Q: The target is a DUF1330 domain-containing protein from an Actinomycetes bacterium.

Target sequence: MLYRTGDAMHYQMNFRSKLEESALDALIRELQRRGPFAEVGPVRIGPSAWSIELVPRSPGVVVGYASVAEFQSRACRHVEIDNVSRVDPSLQAASSW

Starting binder: SEEEEIKEILKKNRGFINFAKQAIEEDGRENPLVIAFIEKMFEIILNDYMDQYGVKPEDVSDEFKEELKSRMLALSQ

Modelled complex:
Amino acid sequence: MLYRTGDAMHYQMNFRSKLEESALDALIRELQRRGPFAEVGPVRIGPSAWSIELVPRSPGVVVGYASVAEFQSRACRHVEIDNVSRVDPSLQAASSW
Amino acid sequence: SEEEEIKEILKKNRGFINFAKQAIEEDGRENPLVIAFIEKMFEIILNDYMDQYGVKPEDVSDEFKEELKSRMLALSQ
């Protein structure tokens, strides 16, 4: 199950894109403006590779399968998702491990 | 060719498909949320194919849809 009541579980996604950084930033801001989530990033992790977190826009908003599908639906021709991982906020708070 | 186009679009979406495999493993193939996600994933990949190769919706046969979905599901196993 991808959701937990009261937890701000979200997804981290690594993807590749042919867009230049400024164009990618503009795309991501547009997706953020219209979607149910706020994203943290993108952060460059390689020549054409990026990482982003899809997090809840506000308390009570749930990020799950639909959030990843919505991101891909809106960005599909501009990005190639390499992997998606669940992020547990309690583990993020203890990120030293 | 159509075969090469299908291979390319599925390769492009491999991370998305692998996430579906992950969902099946963690929550089960019969979980309603997983089923709904897989149907949405197919719609997204089909739309990506049509956009990338300039194929109109009316030109997409049911046979093609079944083939694409079958190959997508095989990759999510």

A: All structures and effects on binding described here come from prediction, not from laboratory measurement.

Q: What does N13H/E39Q/D51E/Q52E do to the binder? Asn13 grazes target Gln72, and the other three make no lasting contact.

A: Predicted binding is improved, and this becomes the baseline. Glu51 forms a salt bridge with target Arg77, which Glu52 brushes, while His13 grazes target Gln72 and Cys76. Glutamate's longer reach may help, though the changes are not separated.

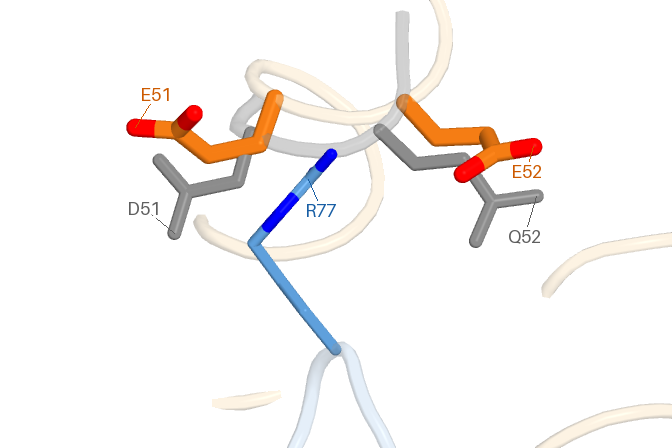
D51E/Q52E beside target Arg77, with old side chains gray, new ones orange and target residues blue. Throughout, dashed lines are the polar contacts of just the one model drawn; the discussion ignores those that don't recur across predictions.

Q: In R14Q/Q22L/F37M, Arg14 has no steady partner, Gln22 hydrogen-bonds to the backbone of target Val84, and Phe37 lies against target Tyr65 and Ala69. What happens?

A: Predicted affinity decreases sharply, and the binder cannot be placed reliably. Leucine's side chain cannot hydrogen-bond and methionine lacks a ring, so either loss could matter.

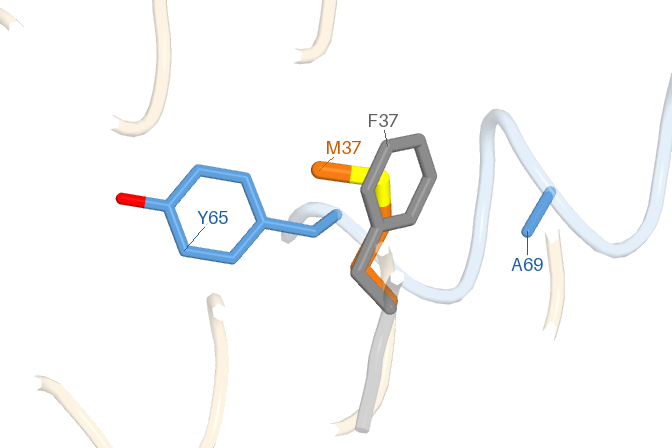
F37M with target Tyr65 and Ala69.

Q: And R14K/Q22M/E26L/I44L? Besides Arg14 and Gln22, it replaces Glu26, paired with target Arg86, and Ile44, which rests on target Ala69, Gln72, Ser73 and Cys76.

A: It ranks far worse, with no dependable binding position. Removing both a hydrogen bond and a salt bridge is a plausible cause.

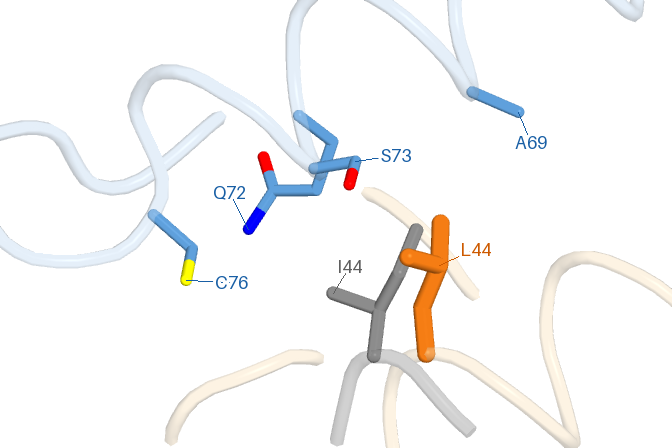
I44L with target Ala69, Gln72, Ser73 and Cys76.

Q: How does F19A/Q22Y/L33W fare? Phe19 nestles among target Tyr11, Tyr65, Val68 and Val84, Gln22 holds its backbone bond, and Leu33 touches target Tyr65.

A: It is predicted to destabilize the complex severely, leaving the arrangement uncertain. Alanine would vacate a hydrophobic patch, while the two new aromatics may crowd their surroundings.

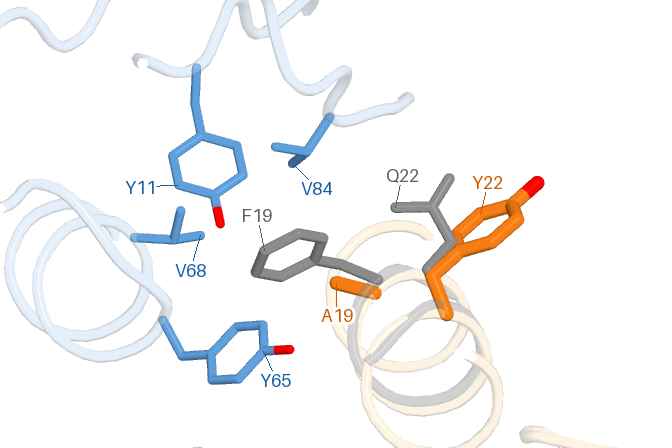
F19A/Q22Y laid onto the baseline's pose, with target Tyr11, Tyr65, Val68 and Val84.

Q: What about H13V/R14D/D48A? His13 skims target Gln72 and Cys76, Arg14 has no steady contact, and Asp48 leans on target Cys76.

A: Predicted binding is greatly reduced, and no trustworthy complex emerges. Asp14 might repel target Glu80 and Asp82, and Ala48 gives up an acid near target Arg77.

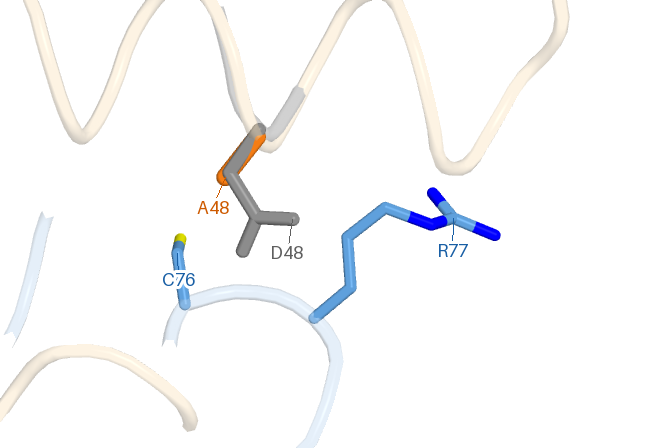
D48A laid onto the baseline's pose, with target Cys76 and Arg77.

Q: L33E/E51M alters Leu33, against target Tyr65, and Glu51, which packs and pairs with target Arg77. What is the result?

A: Predicted affinity increases, making this the baseline. Glu33 only brushes target Tyr65, Met51 still packs on target Arg77, and binder Asp27 gains a salt bridge with target Arg86. That pair may offset the lost one.

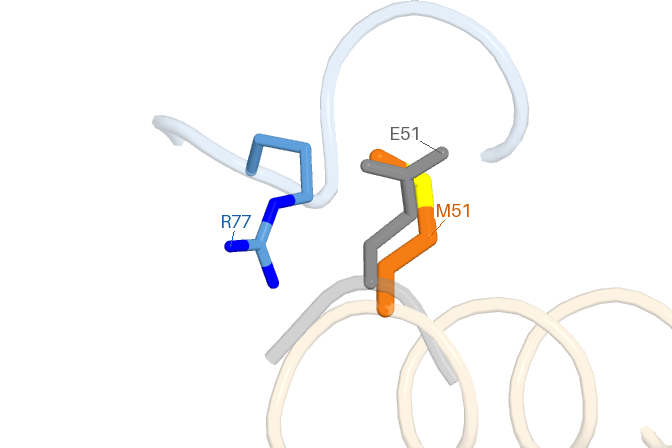
E51M beside target Arg77.

Q: What of A23V/D27E/F37H/I44K? Ala23, Asp27 and Phe37 all touch target Tyr65, with Asp27 also hydrogen-bonding to it and pairing with target Arg86. Ile44 covers target Ala69, Ser73 and Cys76.

A: It is predicted to be very damaging, and the binder's placement is unresolved. The changes probably disturb the fit around target Tyr65 and put a charge on a largely nonpolar contact.

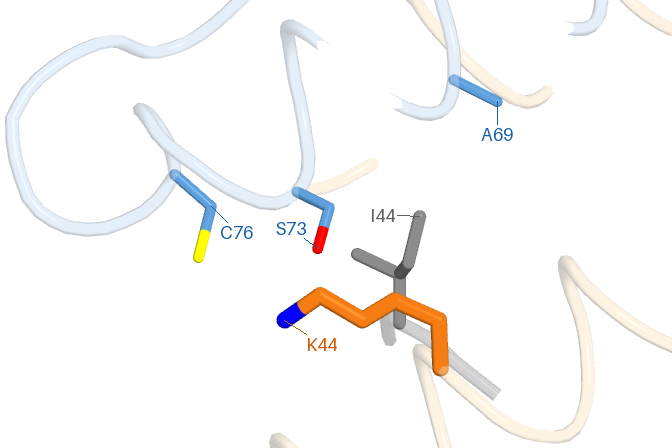
I44K with target Ala69, Ser73 and Cys76.

Q: And K12T/R14N? Lys12 hydrogen-bonds to the backbone of target Cys76 and lies against target Glu80, near target Arg77. Arg14 sits close to target Arg16.

A: This ranks much worse and yields no credible pose. Easing like-charge repulsion apparently does not compensate; threonine is probably too short for lysine's bond, and both changes remove positive charge near target acids.

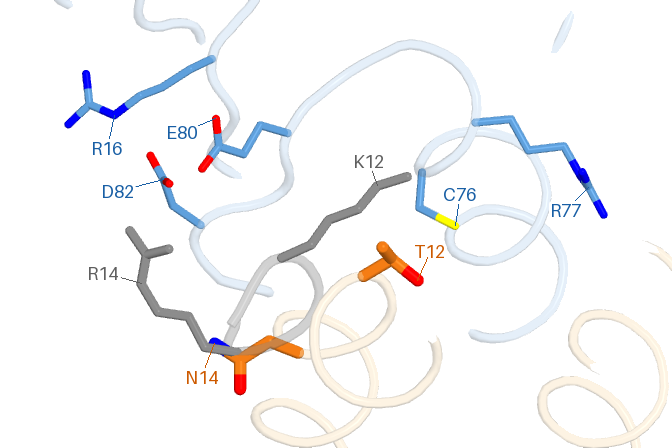
K12T/R14N with target Arg16, Cys76, Arg77, Glu80 and Asp82.

Q: F19Y/E26L/I44L changes Phe19 in its hydrophobic patch, Glu26 at target Arg86 and Ile44 on the target helix. How does it do?

A: Predicted affinity decreases steeply, without a reliable docking position. The added hydroxyl may fit poorly, but E26L/I44L also appears in an earlier variant that ranks far worse.

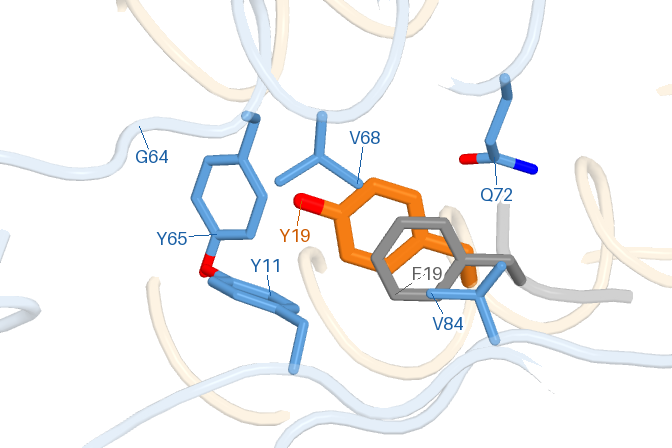
F19Y with target Tyr11, Gly64, Tyr65, Val68, Gln72 and Val84.

Q: What about K12F/A23F/F37E/D48E? Lys12 bonds to target Cys76, Ala23 and Phe37 touch target Tyr65, and Asp48 touches target Cys76 and pairs with target Arg77.

A: Predicted binding is heavily reduced, and the geometry is unclear. Phe23 may be too bulky, Glu37 trades aromatic packing for charge, and Phe12 cannot supply lysine's hydrogen bond.

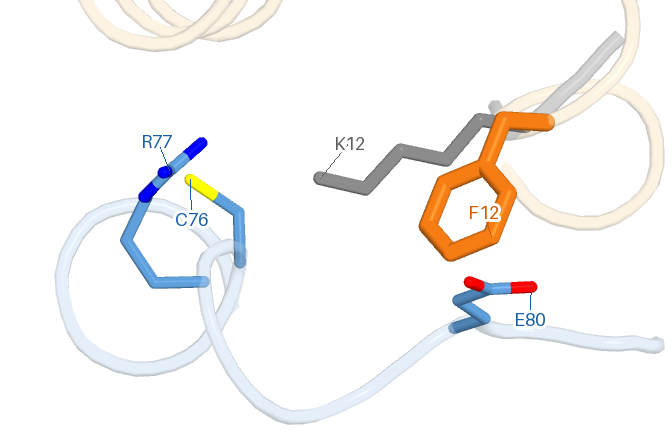
K12F laid onto the baseline's pose, with target Cys76, Arg77 and Glu80.

Q: In M50L/M51E/A74S, only Met51 has a steady contact, with target Arg77. What follows?

A: The variant is predicted to stabilize the complex and becomes the baseline. Glu51 restores its salt bridge, binder Lys40 gains one with target Glu70, and Leu50 and Ser74 stay off the interface. The pairs may help, but both methionine and glutamate at 51 occur in improved variants.

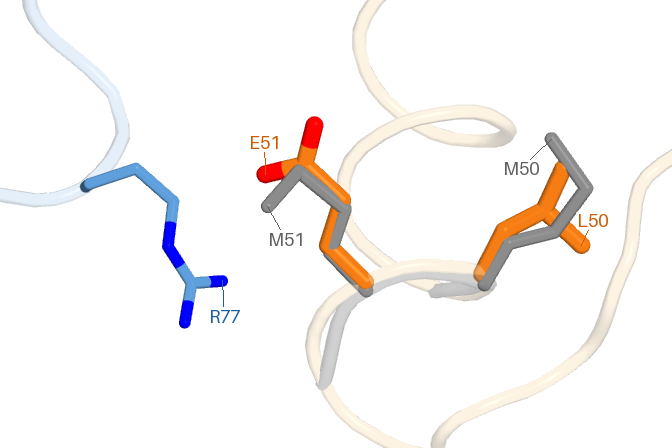
M51E/M50L near target Arg77.

Q: How about E8K/A20G/K56S, where none of the old residues steadily touches the target?

A: It ranks worse. The new residues make no lasting contact either, so any effect is presumably indirect. Binder Val34 and Ile44 gain packing, but the binder loses its Phe16 contact with target Ile81, its Gln22 bond to target Val84 and its Lys40 pair with target Glu70.

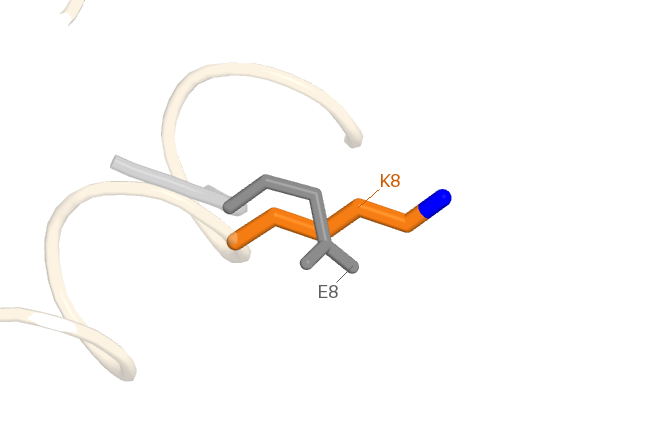
E8K, with no target residue near enough to draw.

Q: F19Y/E52D changes Phe19 in its patch and Glu52, now paired with target Arg77. What is the effect?

A: It is predicted to be strongly damaging, with no convincing placement. Both F19Y variants fare this way, suggesting the patch disfavors a hydroxyl, although the shorter Asp52 could contribute.

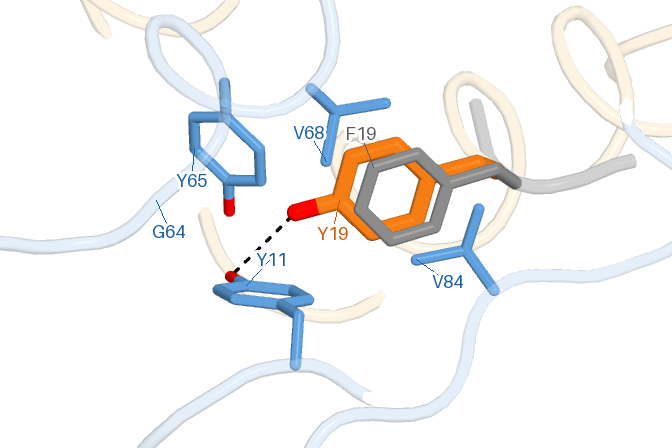
F19Y with target Tyr11, Gly64, Tyr65, Val68 and Val84.

Q: And A23E/D27A/E51D/E52L? Ala23 touches target Tyr65, Asp27 bonds to target Tyr65 and Arg86, and both glutamates pair with target Arg77.

A: Predicted binding is reduced. Glu23 takes over Asp27's bonds, Asp51 keeps its salt bridge, and Ala27 and Leu52 lose contact. Binder Arg14 gains pairs with target Glu80 and Asp82, but binder Gln22 loses its backbone bond, and binder Phe37 and Lys40 leave target Ala69. Those losses may outweigh the gains.

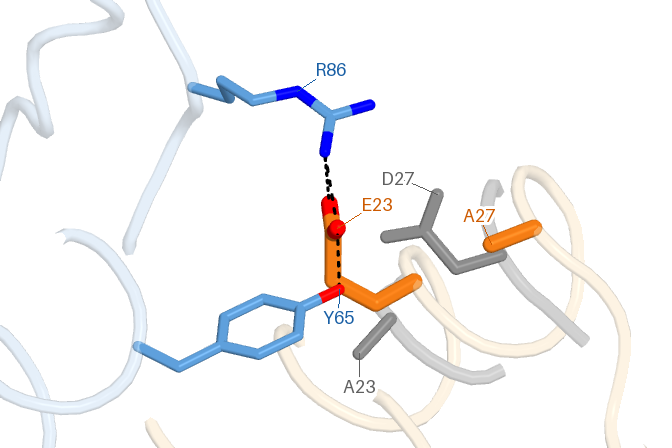
A23E/D27A with target Tyr65 and Arg86.

Q: What does D27S/I44F do, given Asp27's bonds to target Tyr65 and Arg86, and Ile44's packing on target Ala69 and Ser73?

A: Predicted affinity decreases greatly, and the complex is poorly defined. Serine cannot form the salt bridge, and phenylalanine may be too large against the target helix.

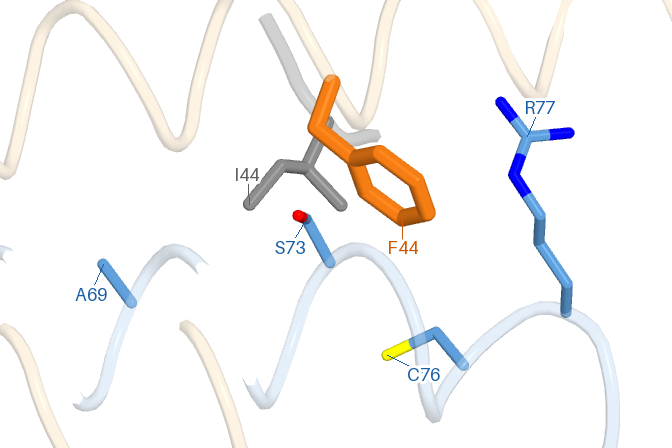
I44F with target Ala69, Ser73, Cys76 and Arg77.

Q: D27N/E33Q/K56S replaces that same Asp27, along with Glu33, which grazes target Tyr65, and Lys56, in a loop without target contacts. How does it rank?

A: Far worse. Asn27 keeps the hydrogen bond to target Tyr65 but loses the packing and the salt bridge, and Gln33 skims target Val62. Binder Phe16 and Lys40 also part from target Ile81 and Glu70, respectively. The charge at 27 probably matters, though it is not changed alone.

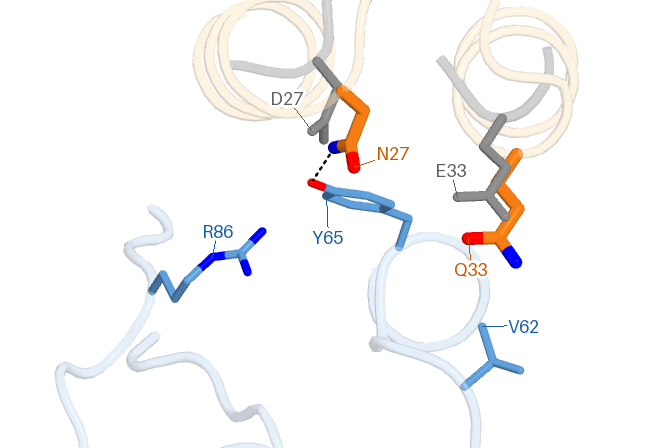
D27N/E33Q with target Val62, Tyr65 and Arg86.

Q: What about A20G/K56S/S76L, whose old residues have no steady target partners?

A: It is predicted to be advantageous and becomes the baseline. The new residues stay off the interface, while binder Arg14 no longer sits close to target Arg16 and binder Phe16 leaves target Ala69. The contacts do not clearly explain the gain. A20G/K56S ranks worse when combined with E8K, so the accompanying change appears to matter.

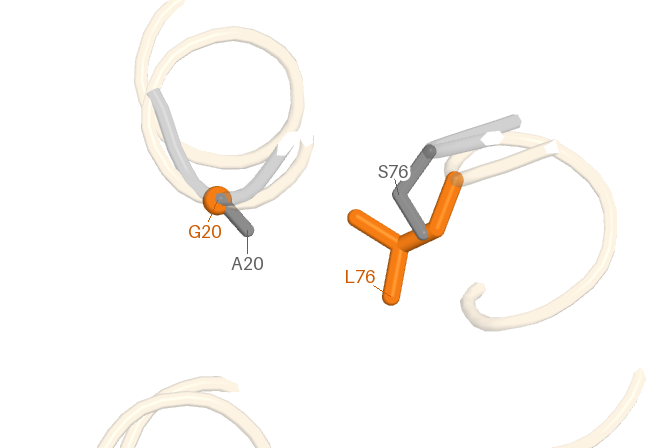
A20G/S76L, with no target residue near enough to draw.

Q: Which design is best overall?

A: This last baseline ranks far better than the start and has a confidently predicted interface. It carries N13H/A20G/L33E/E39Q/M50L/D51E/Q52E/K56S/A74S/S76L.

Final binder: SEEEEIKEILKKHRGFINFGKQAIEEDGRENPEVIAFIQKMFEIILNDYLEEYGVSPEDVSDEFKEELKSRMLSLLQ

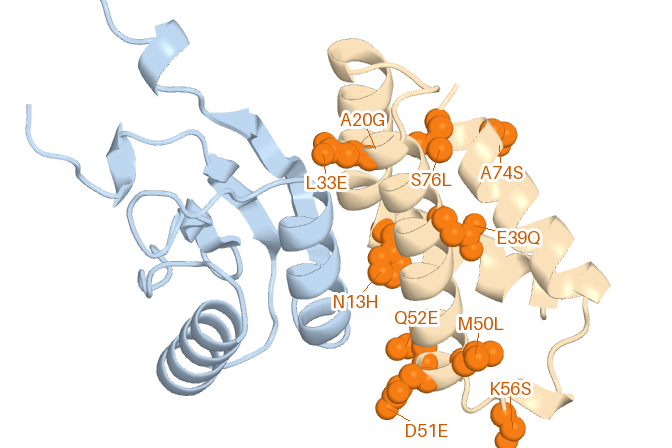
The whole final complex, with the target pale blue, the binder pale orange and side chains differing from the start as orange spheres.

Q: What does this target want from a binder?

A: The predictions favor a hydrophobic center on the binder's first two helices. Binder Phe19 fits among target Tyr11, Tyr65, Val68 and Val84, and binder Phe16 meets target Gln72 and Ile81. The binder's small Ala23, Val34 and aromatic Phe37 surround target Tyr65, while its branched Ile44 covers target Ala69, Ser73 and Cys76.

Around that center, they favor binder Lys12 and Gln22 for hydrogen bonds to the target backbone, acids at binder 26 and 27 for target Arg86, acids at binder 48 and 52 for target Arg77, and binder Lys40 for target Glu70. Binder positions 33 and 51 accept either glutamate or a nonpolar side chain.

They disfavor shrinking Phe19 or adding a hydroxyl to it, replacing Gln22, Phe37 or Ile44, and removing the charge from Lys12, Glu26 or Asp27. Every variant that replaces binder Arg14 also ranks far worse, despite its inconsistent contacts. Because the changes come in groups, each of these preferences remains an inference.